# Tuning a minibinder against a mycobacterial transposase

A lone tyrosine stands out at this site, on a strand amid aliphatic side chains and arginines. It belongs to a probable transposase IS891/IS1136/IS1341 domain-containing protein from Mycobacterium riyadhense, and the sequence may cover just one domain.

Target: MRTLATVATIDPVTGVETVVEYENPAPLKATLLARRRASRELSRRIPGAHGHRAAKAKLTGLDRRRVHLRREAAHQLTTQLAPRALMRIQIGRRLLFLE

Starting 63-residue minibinder: MSKKEKKLKKMQKLVLSLIAEADIDDDDDDDEQEKKVDKVVKKIKKLAKKQGFKLKVKEIKPQ

The two are predicted to dock like this:
């Protein structure tokens, strides 16, 4: 289990809640790994050297994909959670209450 | 949908985006994860203040 956060929305009158455990989706995890590798490859090349422009372009493309996949992940979480007056978030060693 | 419901839905979407946009990875060690969690919490704090939502933050003690 690789839960990074637990998110709940709660109706303060009825106590009804929707709970979702968030983890990075598999495509996002793969993109983050590829980005880490691309960043290391770019750092090995001096600007102007052979392959630097291609390495930078690859990193830029992976960053665009990362942004897209993060937006999709947020959208999926939003569709799974009913909009209620209270929101409880457990992330790392923090517990957040938002109202 | 009322104005209050639209504002709540937008706020929740923004909070979920902040969580999804965190660079928290399964391979991060505990110190690195804590730093990234602190960044996300700070961003959520700023967002809640700006949008007029109350935010309470507590630390969970491990067993």
């Amino acid at each position: 289990m690789r839960t990074l956060a637990t998110v709940a929305t709660i109706d303060p009158v009825t106590g009804v809640e929707t709970v979702v455990e968030y983890e990075n989706p598999a495509p996002l995890k793969a993109t983050l790994l590829a980005r880490r590798r691309a960043s290391r490859e770019l750092s090995r090349r001096i600007p102007g050297a052979h392959g630097h422009r291609a390495a930078k372009a690859k990193l830029t493309g992976l960053d665009r994909r990362r942004v897209h996949l993060r937006r999709e992940a947020a959208h999926q979480l939003t569709t799974q959670l009913a909009p209620r007056a209270l929101m409880r978030i457990q992330i790392g060693r923090r517990l957040l209450f938002l109202e | 949908m009322s104005k209050k419901e639209k504002k709540l839905k937008k706020m929740q979407k923004l909070v979920l985006s902040l969580i999804a946009e965190a660079d928290i990875d399964d391979d991060d060690d505990d110190d690195e994860q804590e730093k990234k969690v602190d960044k996300v919490v700070k961003k959520i704090k700023k967002l809640a203040k700006k949008q007029g939502f109350k935010l309470k933050v507590k630390e969970i003690k491990p067993q």

Nothing here is measured: every structure and binding effect comes from computational prediction.

The binder's first helix lies against helices and strands of the target. An acidic loop leads to its second helix, and a final strand pairs with the target's last strand. Substitutions are always in the binder. Each trial is compared with the baseline, the best design so far, which is initially the starting sequence.

## The helices and the acidic loop

Trial 1 combines Glu21 to Ser, Ile44 to His and Glu59 to Asp, and the predicted effect on binding is detrimental. On the first helix, Ser21 gives up contact with target Arg70. On the second, the more polar His44 leaves target Leu96. Asp59, on the strand, gains a salt bridge to target Arg94, but the pose shifts, and the lost packing probably outweighs that gain.

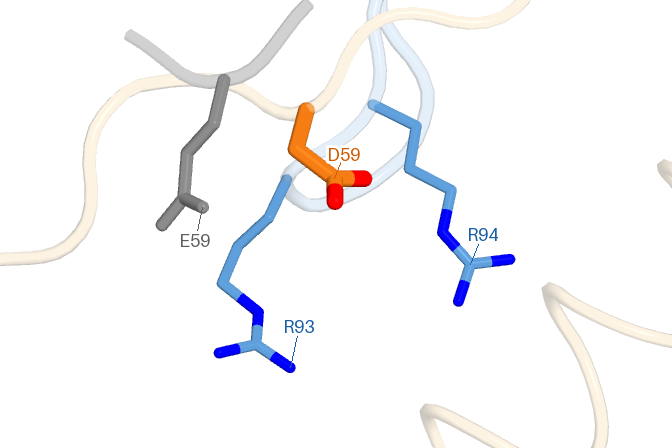
Glu59 to Asp beside target Arg93 and Arg94, with the old side chain gray, the new one orange and target residues blue. Dashes in these pictures mark polar contacts in a single prediction; the text goes by what most predictions agree on, which may be fewer bonds.

In trial 2, Leu16 to Arg, Glu34 to Asp and Lys54 to Ile appear strongly detrimental to predicted binding. The model cannot place this variant reliably. In the baseline, Leu16 on the first helix sits against target Val7, Leu77, Thr78, Leu81 and Met87. Burying a charge there is a plausible problem, though the second-helix and strand substitutions may contribute.

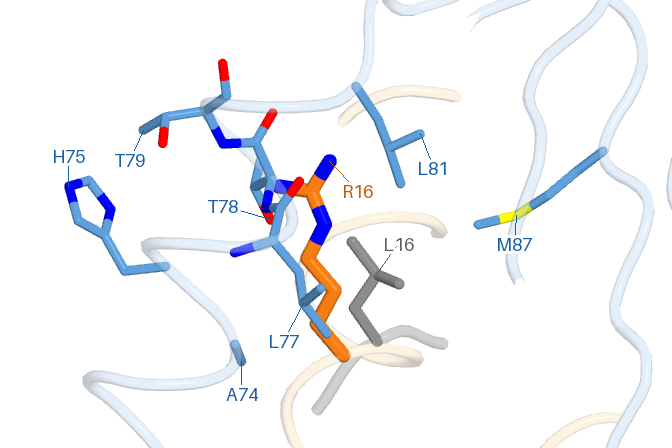
Leu16 to Arg, overlaid on the baseline pose, near target Leu77, Thr78, Leu81 and Met87.

Trial 3, carrying Glu34 to Asp, Lys45 to Met and Glu59 to Ile, is predicted to underperform the baseline. The shorter Asp34 loses the salt bridge to target Arg94. Position 45, also on the second helix, has no lasting contact either way, and position 59 still only grazes the target. Binder Val57 also leaves target Leu96, so the cost cannot be pinned on one change.

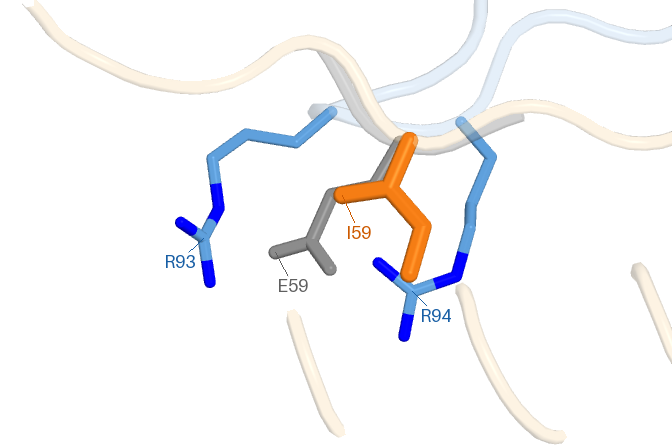
Glu59 to Ile beside target Arg93 and Arg94.

Trial 4 makes Glu21 to Lys, Asp26 to Ile and Phe53 to Tyr, with a strongly detrimental predicted effect. Loop residue 26 trades its salt bridge to target Lys29 for packing on target Arg2, and binder Ile24 loses target Leu4 and Asn24. Tyr53, just before the strand, moves from target Glu99 to Leu98. Lys21 makes a backbone hydrogen bond with target Arg70, but removing acids beside such a basic surface is probably costly.

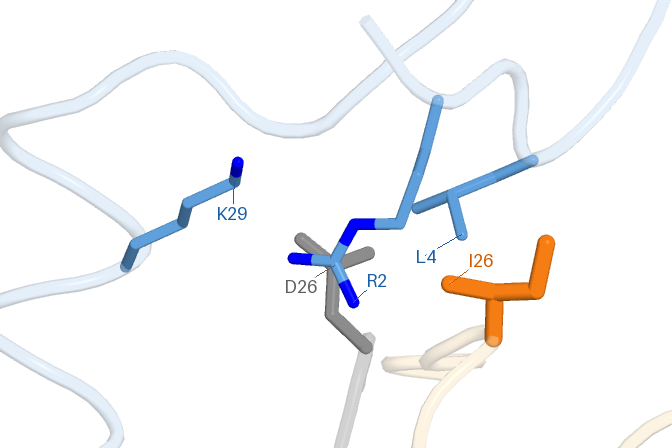
Asp26 to Ile with target Arg2, Leu4 and Lys29.

In trial 5, the first-helix substitutions Ser17 to Thr, Ala20 to Glu and Ala22 to Asp appear very harmful to modelled binding. No dependable pose emerges. Positions 17 and 22 only brush the target in the baseline, whereas Ala20 fits against target Tyr22, Ala73 and Ala74. A glutamate may be too large and polar for that space.

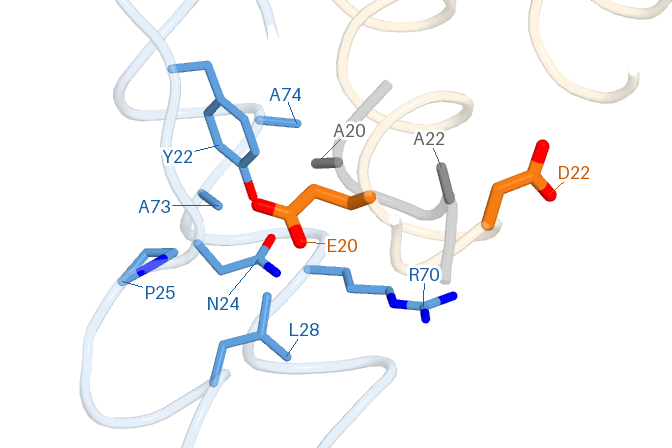
Ala20 to Glu and Ala22 to Asp, overlaid on the baseline pose, near target Tyr22, Arg70, Ala73 and Ala74.

With Glu21 to Ala, Val40 to Ile and Phe53 to Leu, trial 6 falls short of the baseline in predicted binding. Ile40 now reaches from the second helix to target Ile91, but the smaller Ala21 and Leu53 hardly reach target Arg70 and Glu99. Binder Leu8 and Gln12 also lose target Arg84. The added hydrophobic contact seems too little to compensate.

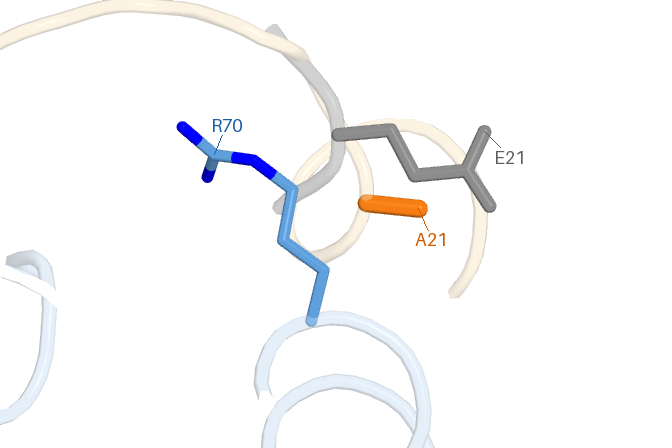
Glu21 to Ala beside target Arg70.

## The first helix and the paired strands

Trial 7 combines Gln12 to Leu, Leu55 to Ser and Ile60 to Leu, and the predicted effect is neutral. On the first helix, Leu12 trades a hydrogen bond to the backbone of target Arg84 for packing on target Thr9, Thr78 and Leu81. On the strand, Ser55 gives up packing on target Leu96 and Leu98. Just beyond it, Leu60 keeps the isoleucine's contacts. Gains and losses may cancel, and the baseline stays.

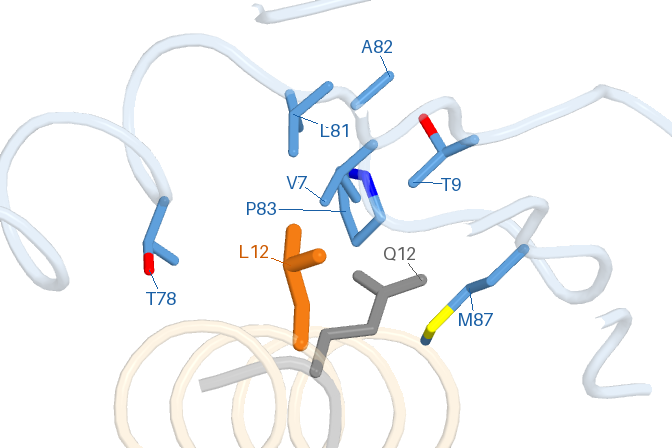
Gln12 to Leu among target Thr9, Thr78, Leu81 and Met87.

In trial 8, Leu16 to Phe, Glu34 to Asp and Ile60 to Leu appear strongly detrimental in the model. Phe16 stays in its hydrophobic patch but exchanges target Met87 for Ala74, while binder Ile19 slips off target Ile89. Asp34 pairs with target Arg93 instead of Arg94, and Leu60 preserves its contacts. The bulky ring is the likeliest suspect.

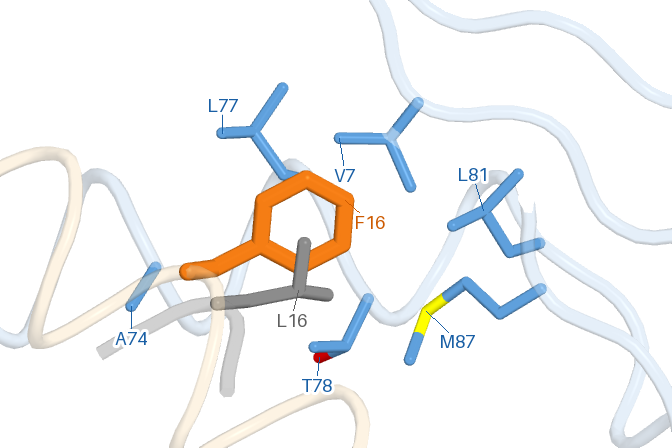
Leu16 to Phe among target Val7, Ala74, Leu77, Thr78, Leu81 and Met87.

Trial 9, carrying Gln12 to Glu, Ile24 to Leu and Val57 to Ile, is expected to bind less well than the baseline. Glu12 loses the hydrogen bond to target Arg84's backbone, consistent with a carboxylate having no hydrogen to donate. Leu24 and Ile57 keep their packing, but binder Glu21 loses target Arg70 and binder Asp26 loses its salt bridge.

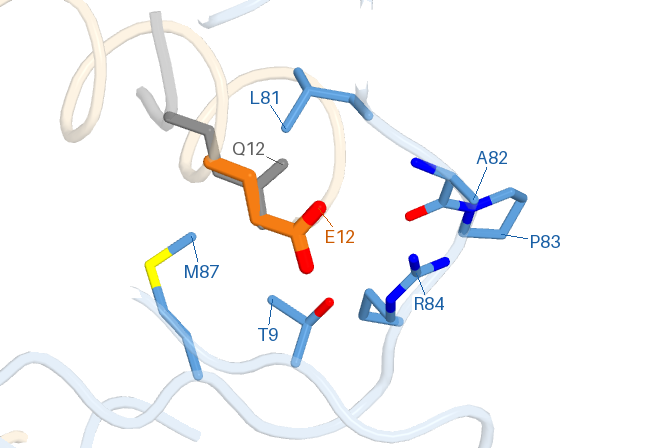
Gln12 to Glu near target Leu81, Arg84 and Met87.

Trial 10 makes Asp25 to Leu, Glu34 to Leu and Ile60 to Phe, and the computed effect is unfavorable. The leucines forfeit salt bridges to target Arg36 and Arg94, although Leu25 packs on target Leu32, Leu33 and Arg36. Phe60 keeps its backbone hydrogen bond and its contact with target Leu95 but stops packing on target Gln90 and Arg93. Poorer charge pairing and poorer fit could both contribute.

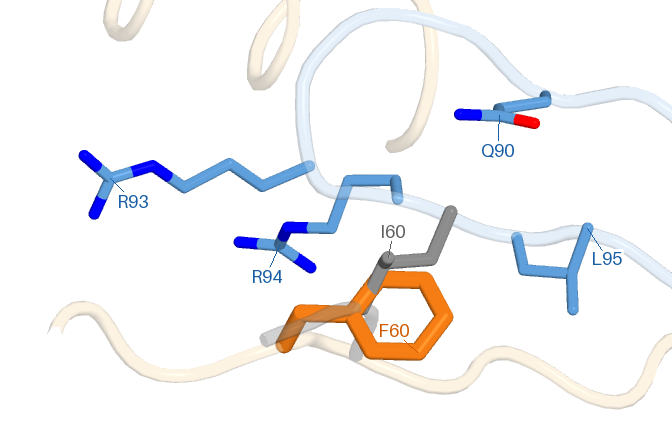
Ile60 to Phe with target Gln90, Arg93 and Leu95.

In trial 11, Gln12 to Tyr, Lys54 to Ile and Leu55 to Met appear highly damaging to predicted binding. The pose is too uncertain to interpret. Tyrosine may crowd the target loop around Arg84, and replacing Lys54 removes a positive charge beside target Glu99.

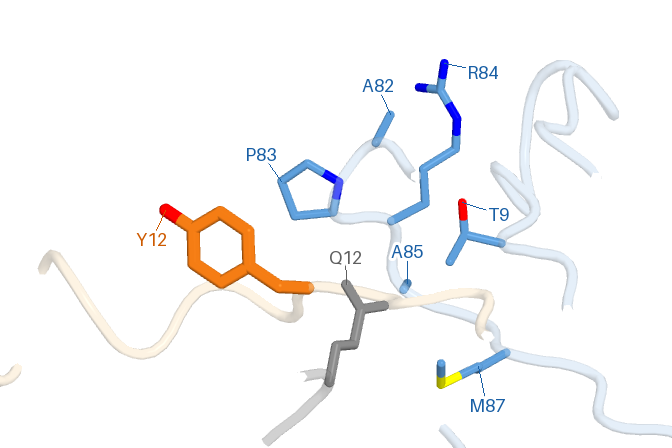
Gln12 to Tyr, overlaid on the baseline pose, near target Ala82, Pro83, Arg84 and Met87.

With Ala20 to Gln, Lys54 to Met and Leu55 to Glu, trial 12 is predicted to fall far below the baseline. Gln20 keeps target Tyr22 but swaps Ala73 and Ala74 for Arg70, again suggesting limited room. Met54 retains backbone pairing with target Glu99 without the packing, and Glu55 loses target Leu96.

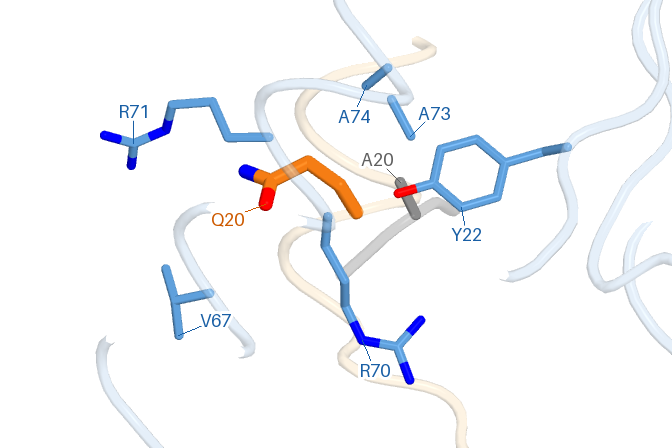
Ala20 to Gln with target Tyr22, Arg70, Ala73 and Ala74.

Trial 13 combines Glu34 to Asp, Leu55 to Ser and Lys56 to Thr, and the predicted effect is favorable. Asp34 switches from target Arg94 to Arg93, Ser55 sheds most of its contact, and Thr56 keeps the backbone hydrogen bond to target Phe97. Farther away, binder Lys9 gains hydrogen bonds to the backbone of target Thr78 and Leu81. Threonine's preference for strands may help, but the local contacts do not explain the gain. All three substitutions enter the baseline.

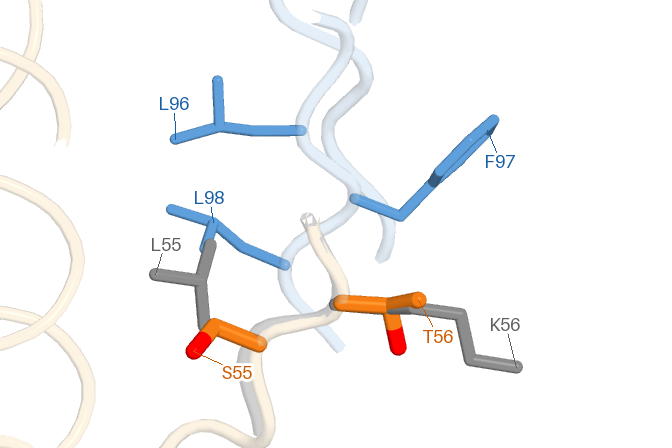
Lys56 to Thr and Leu55 to Ser beside target Leu96, Phe97 and Leu98.

## Along the first helix and across the hydrophobic face

In trial 14, Leu8 to Thr, Gln12 to Ile and Lys58 to Glu appear strongly detrimental to modelled binding. Thr8 loses target Ala85 while gaining a hydrogen bond to target Arg84's backbone. Ile12 cannot make the hydrogen bond that Gln12 now forms with target Ala82, and binder Lys9 loses its own. Glu58 stays paired with target Leu95. Since Leu12 was tolerated earlier, the new beta-branched side chains may be unsettling the helix.

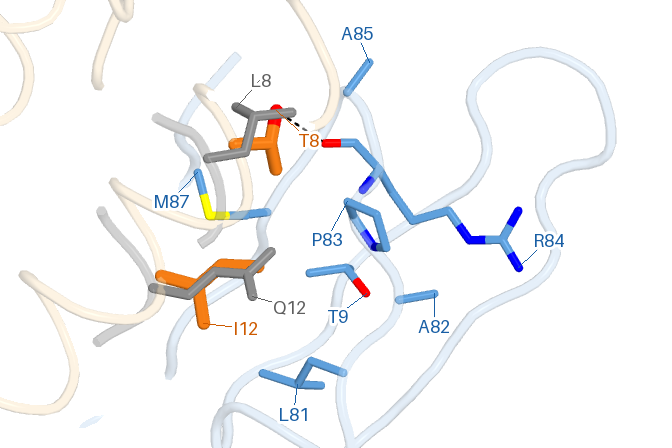
Gln12 to Ile and Leu8 to Thr near target Leu81, Ala82, Pro83, Arg84 and Ala85.

Trial 15, carrying Lys13 to Phe, Asp23 to Glu and Ile60 to Leu, is predicted to outperform the baseline. Where the lysine only skimmed the target, Phe13 packs on target Ala74, His75 and Thr78. The longer Glu23 keeps the loop's salt bridges to target Arg66 and Arg70 and adds packing on both and on target Leu32. Leu60 recovers packing on target Gln90 and Arg93, absent from the current baseline. Any of these could help, and all three are carried forward.

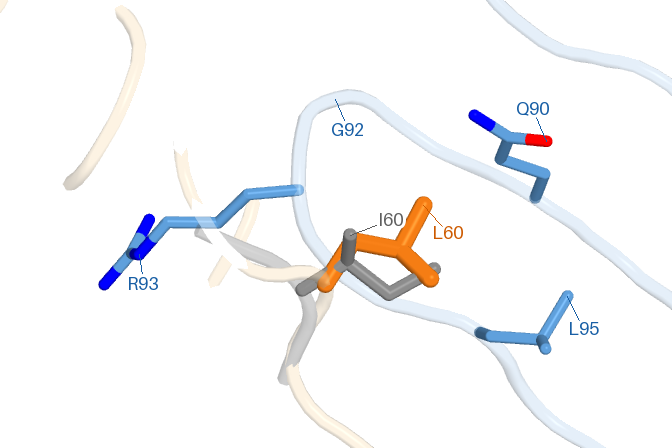
Ile60 to Leu with target Gln90, Arg93 and Leu95.

Trial 16 makes Leu8 to Met, Leu16 to Met and Val41 to Phe, with a detrimental predicted effect. Met8 keeps the same partners, and Met16 exchanges target Thr78 for Tyr22. On the second helix, Phe41 adds target Ile91 and Leu95, but binder Ile19 and Val40 both lose Ile91. The larger ring may displace its neighbors' packing.

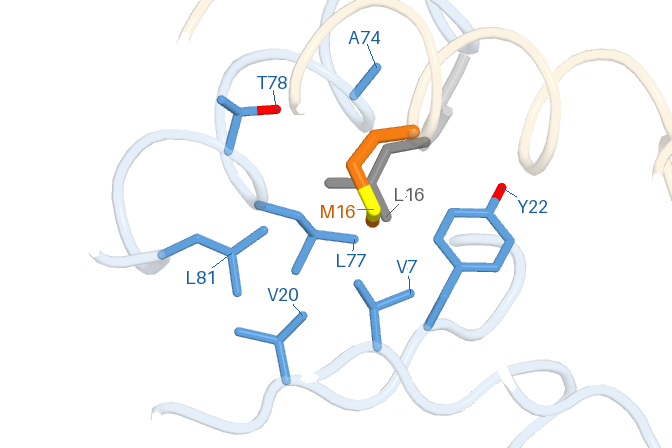
Leu16 to Met among target Val7, Tyr22, Ala74, Leu77 and Thr78.

In trial 17, Glu5 to Leu, Phe13 to Pro and Glu21 to Tyr appear very unfavorable for predicted binding. Leu5 loses target Pro83, and Pro13 keeps only target Thr78. Tyr21 packs on target Arg70 and Arg71 but offers them no negative charge. Proline probably distorts the first helix, which fits binder Leu8 and Lys9 also losing contacts.

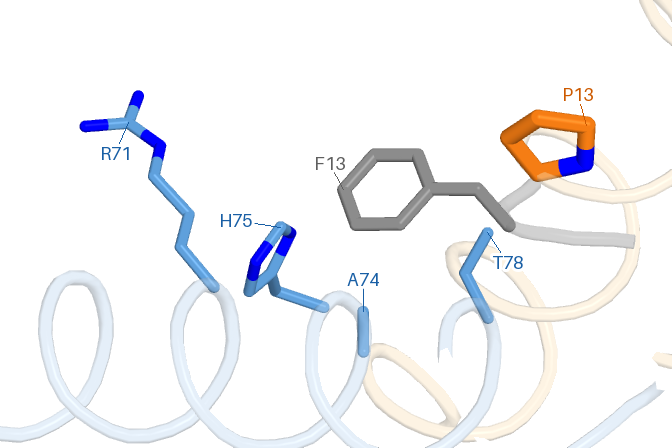
Phe13 to Pro near target Ala74, His75 and Thr78.

With Val41 to Ser, Ile44 to Asp and Lys58 to Val, trial 18 is predicted to lag far behind the baseline. The model finds no trustworthy pose. Baseline Val41 and Ile44 cover target Leu96, with Ile44 also reaching Leu98, so polar replacements plausibly strip that hydrophobic cover. Lys58 contributes through its backbone, making it a less obvious suspect.

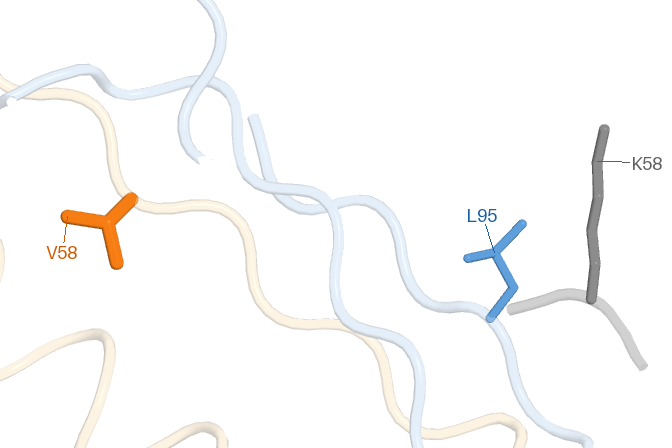
Lys58 to Val, overlaid on the baseline pose, beside target Leu95.

## The whole interface

The best design comes from trial 15 and carries Lys13 to Phe, Asp23 to Glu, Glu34 to Asp, Leu55 to Ser, Lys56 to Thr and Ile60 to Leu. Its modelled interface is confident, and its predicted binding is far better than the starting design's.

Final sequence: MSKKEKKLKKMQFLVLSLIAEAEIDDDDDDDEQDKKVDKVVKKIKKLAKKQGFKSTVKELKPQ

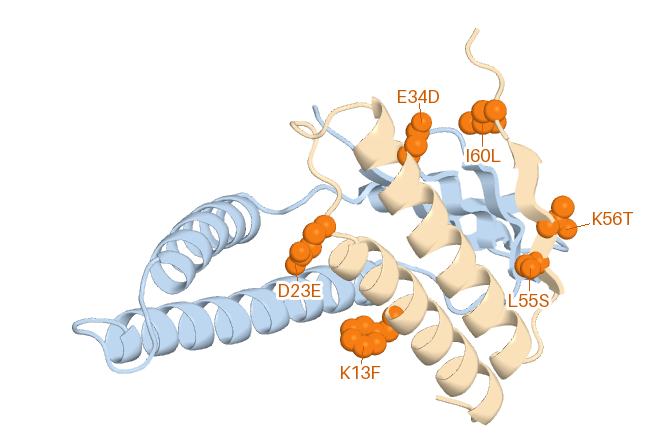
The final complex, with the target pale blue, the binder pale orange and side chains that differ from the start as orange spheres.

Because substitutions always come in groups, single-position preferences remain inferences. On the first helix, the predictions favor leucine at 16 against target Val7 and Leu77, a small alanine at 20 against target Tyr22, and phenylalanine at 13 over target His75. Binder Lys9 and Gln12 supply hydrogen bonds to the target backbone, though leucine can be tolerated at 12.

The predictions also favor acids at binder positions 21, 23, 26 and 38, facing target Arg70, Arg66, Arg2 and Arg94, and aliphatic side chains at 41 and 44 over target Leu96. The binder strand should keep its backbone pairing, with Lys54 beside target Glu99, Thr56 opposite target Phe97 and Leu60 against target Gln90, Arg93 and Leu95. The predictions argue against charge or extra bulk at 16 and 20, proline in the first helix, polar residues at 41 and 44, and giving up Glu21 or Lys54.